Phosphoribosyl-ATP diphosphatase is an enzyme of histidine biosynthesis. The site considered here consisted of a helical surface and the loops beside it, and the binder was a 117-residue nanobody.

Target sequence: MSYQKDVEKFMLAGEQSITTTPELKNDQSQLYMNLITEEYKETLSAFKDNDMIEVADGLADMVWVIMGMCNSCGIDFDSVWKEVKESNMSKFVDGKSIKNAHGKIMKPDTYFKPNIKKALGLE

Starting nanobody: EVQLVESGGGLVQPGRSLTLSCAASGSLVSNSIFGWYRQAPGKQRELVAAIGPRASAYADSVKGRFTISRDNAKNSIYLQMNSLRPEDTALYYCARLKPGPSGETYWGQGTQVTVSS

All structures were modeled, and every effect on binding was predicted rather than measured. Residues are numbered sequentially along each chain, not by an antibody scheme. Each mutant was made from, and compared with, the best design up to that point, called the template.

With p.Arg54Asn in place, the binder was predicted to fall far short of the template. Arg54, in CDR2, had lain against target Gln4, Lys5 and Glu8, forming salt bridges with Glu8 and Asp76 and a backbone hydrogen bond to Glu8. The mutant could not be placed reliably on the target, plausibly because short, neutral asparagine cannot supply those ion pairs.

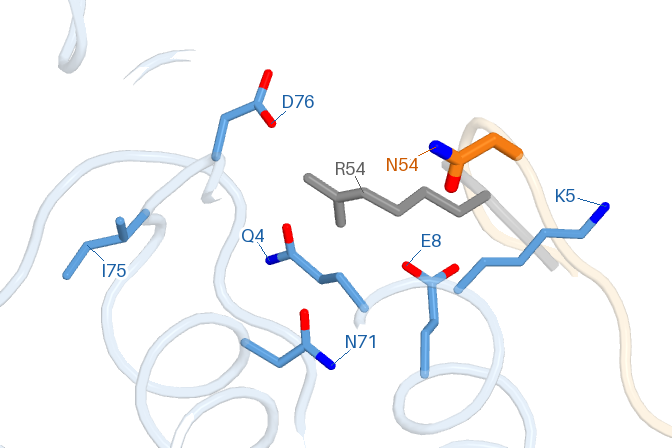
Replacement p.Arg54Asn overlaid on the template pose, with the old side chain gray, the new one orange, and target residues including Glu8 and Asp76 blue. Throughout, dashed lines are the polar contacts of just the one model drawn; a bond that most other predictions lack is treated as absent in the text.

Were the binder to take on p.Arg54Lys, the expected result would be a large loss of binding. Lysine kept the positive charge, yet no dependable binding geometry emerged. Charge alone therefore seemed insufficient: engaging both target Glu8 and Asp76 may require the broad guanidinium group of arginine.

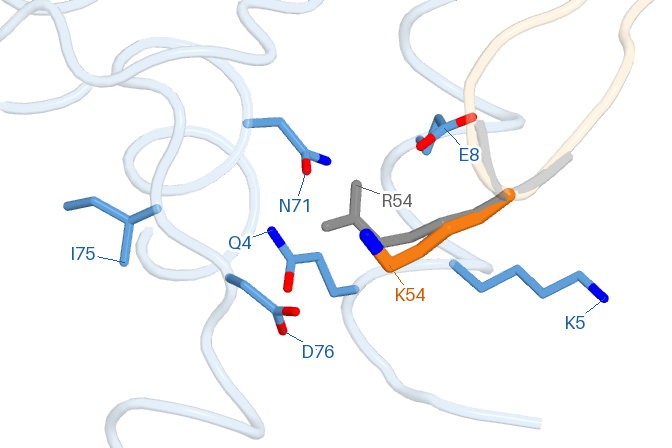
Replacement p.Arg54Lys with target Gln4, Lys5, Glu8 and Asp76.

Taken on its own, p.Pro53Asn appeared to disfavor modeled binding strongly. Pro53 of CDR2 had rested against target Glu8, whereas the mutant's position on the target was uncertain. Because proline restricts the backbone, it may have held the loop in a shape that presented the neighboring Arg54.

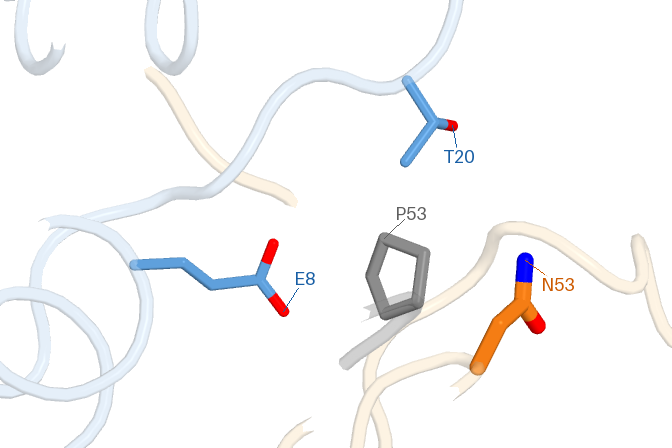
Replacement p.Pro53Asn overlaid on the template pose, with target Glu8 and Thr20.

Mutant p.Arg54Gly, evaluated against the target, showed a large loss in predicted affinity. Glycine removed the side chain that had bridged target Glu8 and Asp76, and no convincing complex was obtained. A backbone still capable of hydrogen bonding was apparently no substitute.

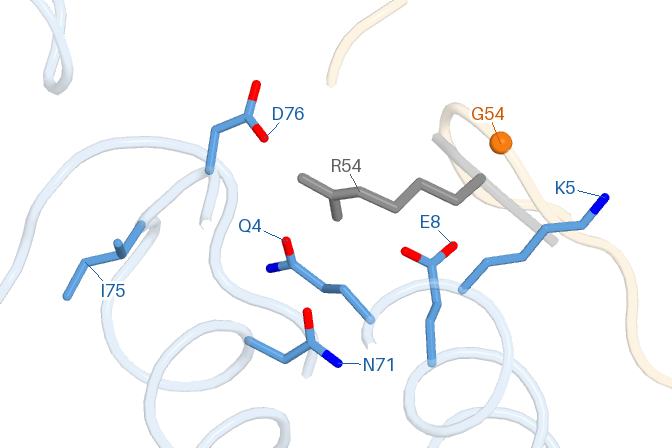
Replacement p.Arg54Gly overlaid on the template pose, with target Gln4, Lys5, Glu8 and Asp76.

Computed binding by the p.Gly52Phe mutant trailed far behind that of the template. Gly52, in CDR2, had only grazed target Glu8 and Leu12, and the mutant had no well-defined placement. An aromatic ring probably needed more room than this part of the interface offered.

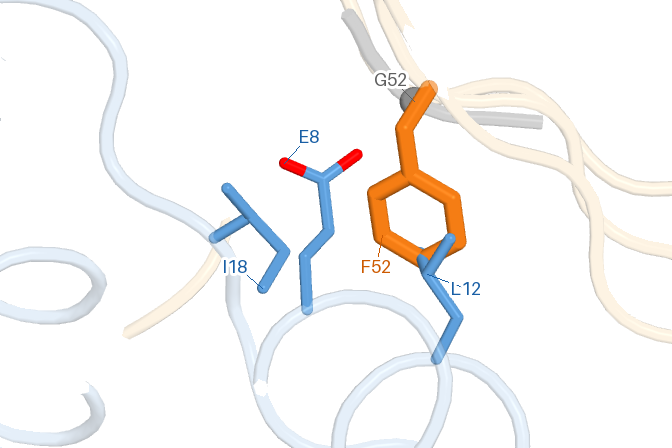
Replacement p.Gly52Phe overlaid on the template pose, with target Glu8, Leu12 and Ile18.

According to the prediction, the p.Pro101Ser mutant bound the target better than the template. Pro101 of CDR3 had leaned on target Asn26; serine retained that contact and added a hydrogen bond to Glu23. Unlike proline, serine can donate hydrogen bonds, which probably suited the acidic neighbor. This mutant became the template.

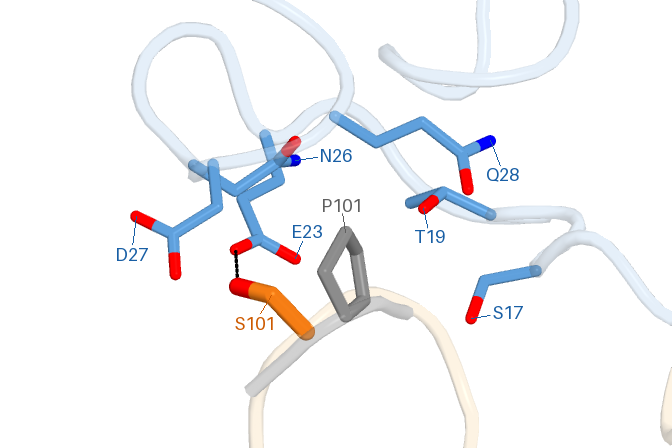
Replacement p.Pro101Ser with target Glu23 and Asn26.

With p.Pro99Lys in place, the binder roughly matched the template in predicted binding. In CDR3, proline had brushed target Ile18, and lysine made only marginal contact with Ile18 and Thr20. Binder Ser101 lost its contacts with target Glu23 and Asn26 at no evident cost, so the contacts did not fully explain the result. The replacement was not retained.

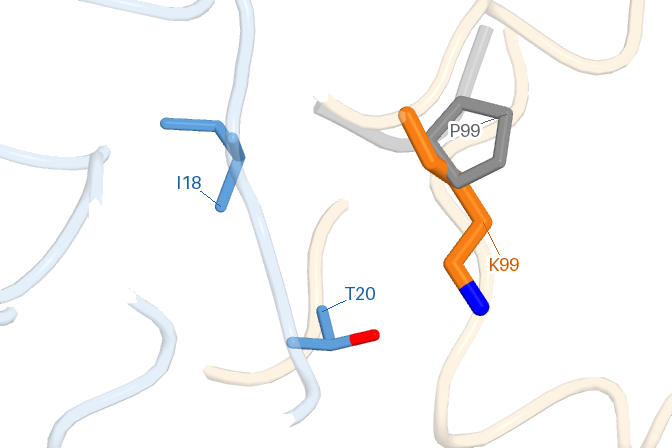
Replacement p.Pro99Lys with target Ile18 and Thr20.

Were the binder to carry p.Gly52Leu, a large loss of binding would be expected. Glycine's light touch on target Glu8 and Leu12 gave way to a complex that could not be modeled with confidence. An aliphatic side chain thus fared like the aromatic one, suggesting that the difficulty was not peculiar to a ring.

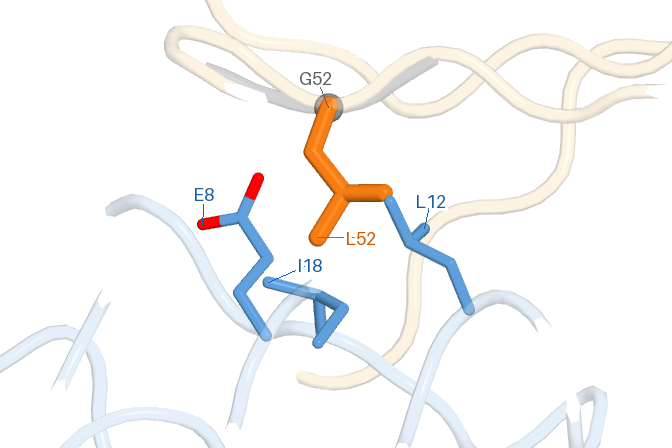
Replacement p.Gly52Leu overlaid on the template pose, with target Glu8, Leu12 and Ile18.

By itself, p.Ser101His appeared to disfavor binding in the model. Histidine lay against target Asn26 and Asp27 but lacked serine's hydrogen bond to Glu23. The bulkier imidazole may have been poorly placed to reach that carboxylate, and Ser101 was kept.

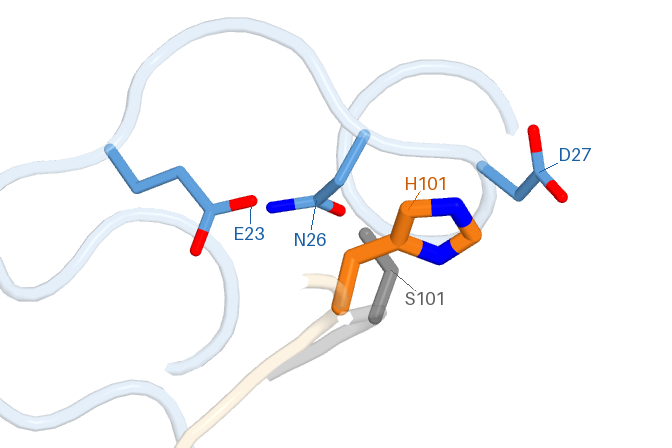
Replacement p.Ser101His with target Glu23, Asn26 and Asp27.

Mutant p.Ile33Tyr showed a loss in computed affinity for the target. Ile33 of CDR1 had made a hydrophobic contact with target Ile18. Tyrosine reached Leu12 and Ser17 as well, and binder Asn31 gained a hydrogen bond to target Thr20. The wider contact did not account for the loss, although crowding by the large ring was one possible cause.

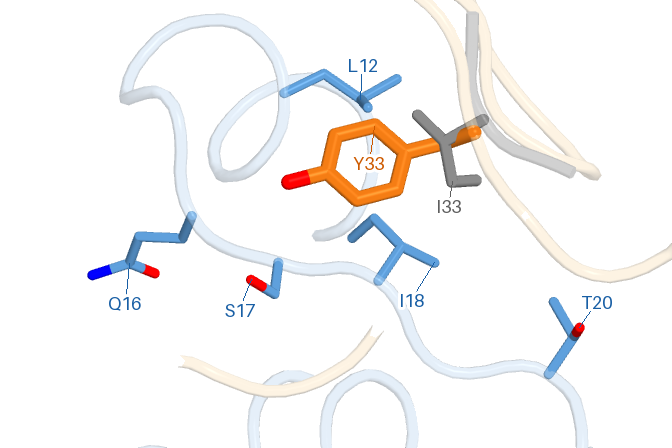
Replacement p.Ile33Tyr with target Leu12, Ser17 and Ile18.

The p.Gly100Arg mutant was predicted to bind better than the template. Gly100 of CDR3 had merely skimmed the target loop, whereas arginine hydrogen-bonded to the backbone of Pro22 and lay against Glu23, where positive charge was probably favorable. Target Thr20 also gained backbone hydrogen bonds with binder Asn31 and Pro99 and contact with binder Ile33, while Ser101 no longer rested on target Asn26. The benefit may therefore have been spread along the loop. This mutant, carrying Arg100 and Ser101, became the template.

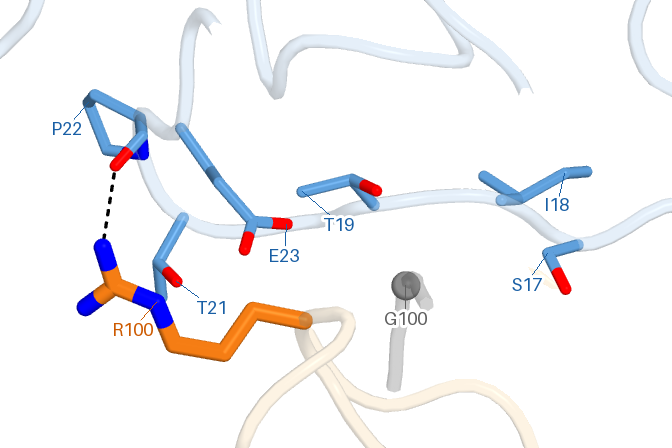
Replacement p.Gly100Arg with target Thr19, Thr21, Pro22 and Glu23.

With p.Pro99Arg in place, modeled binding was about level with that of the template. Arginine preserved the main-chain hydrogen bond to target Thr20 and added a further bond to that residue, and binder Arg54 gained one to target Gln4. However, binder Arg100 lost its hold on target Pro22 and Glu23. Gains and losses may have canceled, and Pro99 stayed.

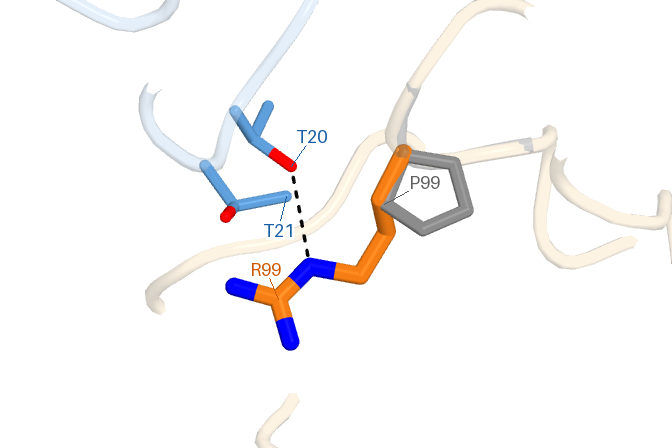
Replacement p.Pro99Arg with target Thr20 and Thr21.

Were the binder to adopt p.Lys98Trp, the predicted result would be weaker binding. Lys98 of CDR3 had scarcely reached target Ile18, while tryptophan settled against Glu15 and Ser17. Although binder Asn31 gained a backbone hydrogen bond to target Thr20, the bonds from binder Pro99 and Arg100 to the target backbone disappeared. Accommodating the indole may have shifted CDR3 away from more useful interactions.

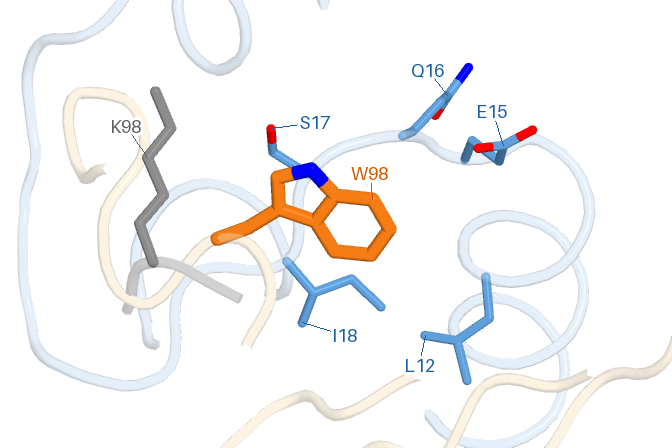
Replacement p.Lys98Trp with target Glu15, Ser17 and Ile18.

Taken alone, p.Gly52Thr appeared to weaken computed binding greatly. Where glycine had sat near target Glu8 and Leu12, even this modest polar side chain left the binder without a credible orientation. Together with phenylalanine and leucine, it pointed to either very little space or a backbone conformation that favored glycine.

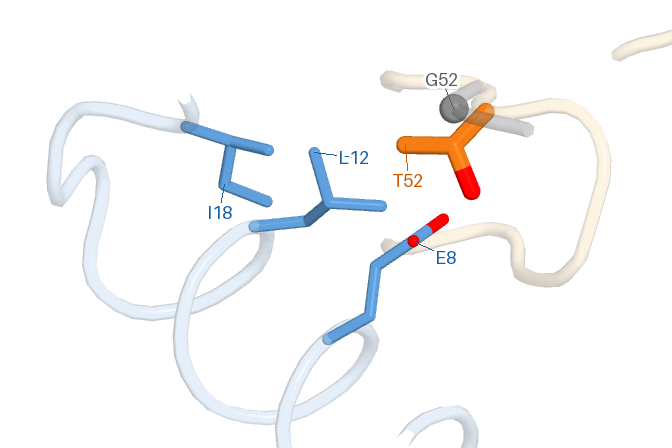
Replacement p.Gly52Thr overlaid on the template pose, with target Glu8, Leu12 and Ile18.

Mutant p.Arg100Tyr, assessed against the target, showed a steep fall in predicted affinity. Arginine's bond to target Pro22 and close contact with Glu23 were exchanged for glancing contacts with Thr19, Thr21 and Glu23. Binder Asn31 lost its bond to the target Thr20 backbone, although Ser101 returned to target Asn26. A rigid, neutral ring apparently could not stand in for a flexible, positively charged donor.

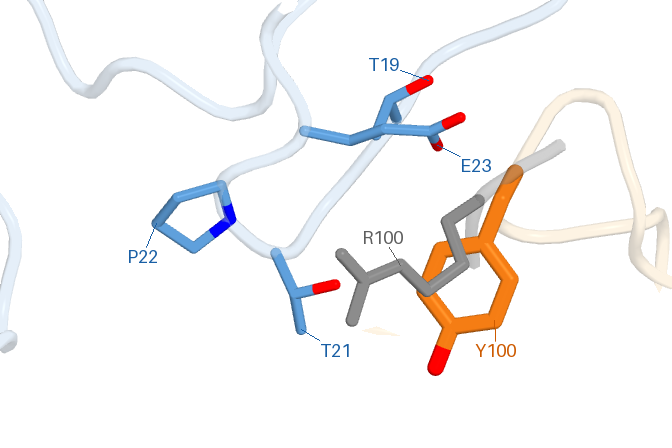
Replacement p.Arg100Tyr with target Thr19, Thr21, Pro22 and Glu23.

Modeled binding by the p.Ile33Val mutant surpassed that of the template. Isoleucine had touched target Ile18 and Thr20, and valine kept only the Ile18 contact. Binder Arg54 gained a hydrogen bond to target Gln4, while binder Asn31 lost its bond to the Thr20 backbone. These changes gave no clear explanation, but the ranking of valine above isoleucine above tyrosine suggested that a compact side chain fitted best. Val33 was carried into the template.

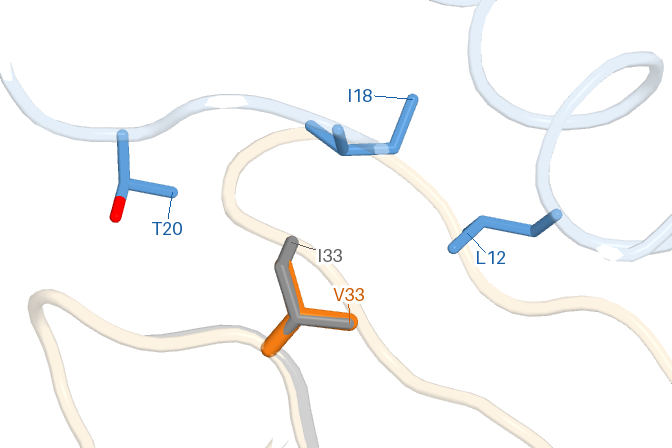
Replacement p.Ile33Val with target Leu12, Ile18 and Thr20.

According to the prediction, the p.Ala55Gly mutant bound far worse than the template. Ala55 of CDR2 had nestled against target Glu8 and Lys9; glycine kept the backbone hydrogen bond to Glu8 but lost that packing. The methyl group probably filled space against the helix and may also have restrained the loop, and Ala55 was retained.

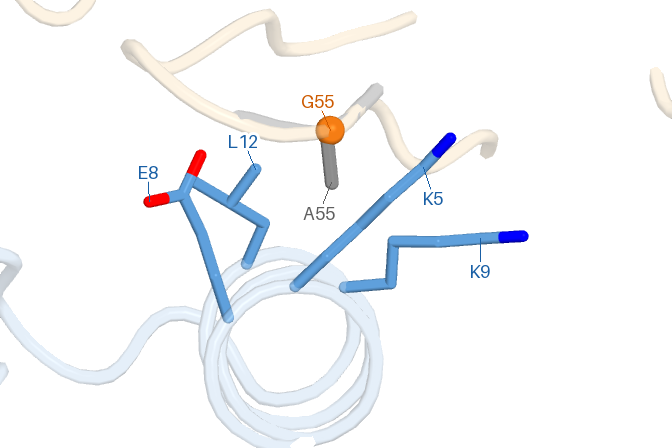
Replacement p.Ala55Gly with target Lys5, Glu8, Lys9 and Leu12.

The best design overall was p.Ile33Val/p.Gly100Arg/p.Pro101Ser. Its predicted binding was far better than that of the starting nanobody, and its interface was modeled with confidence.

Final sequence: EVQLVESGGGLVQPGRSLTLSCAASGSLVSNSVFGWYRQAPGKQRELVAAIGPRASAYADSVKGRFTISRDNAKNSIYLQMNSLRPEDTALYYCARLKPRSSGETYWGQGTQVTVSS

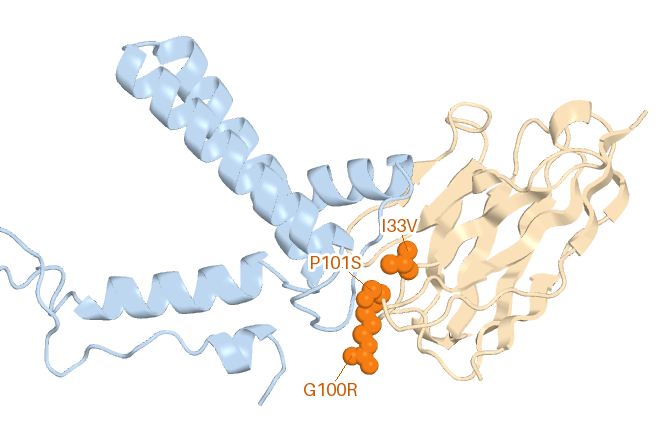
The whole final complex, with the target pale blue, the binder pale orange, and the side chains of binder Val33, Arg100 and Ser101 as orange spheres.

The predictions favored a binder anchored to the target helix by CDR2. Position 54 called for arginine, paired with target Glu8 and Asp76, and it was best flanked by Gly52, Pro53 and Ala55. Binder Leu47, Ala50 and Ala57 covered target Glu15, Leu12 and Ala13, although these positions were not varied. Along the target loop, the models preferred a small hydrophobic residue at binder position 33 against Ile18, and arginine at 100 with a small hydrogen-bond donor at 101 beside Glu23. Position 99 met target Thr20 through its backbone and tolerated long basic side chains.

The predictions disfavored every replacement tried at binder positions 52 to 55, even lysine for arginine or glycine for alanine. They also argued against aromatic side chains at positions 33, 98, 100 and 101, even where the ring touched more of the target.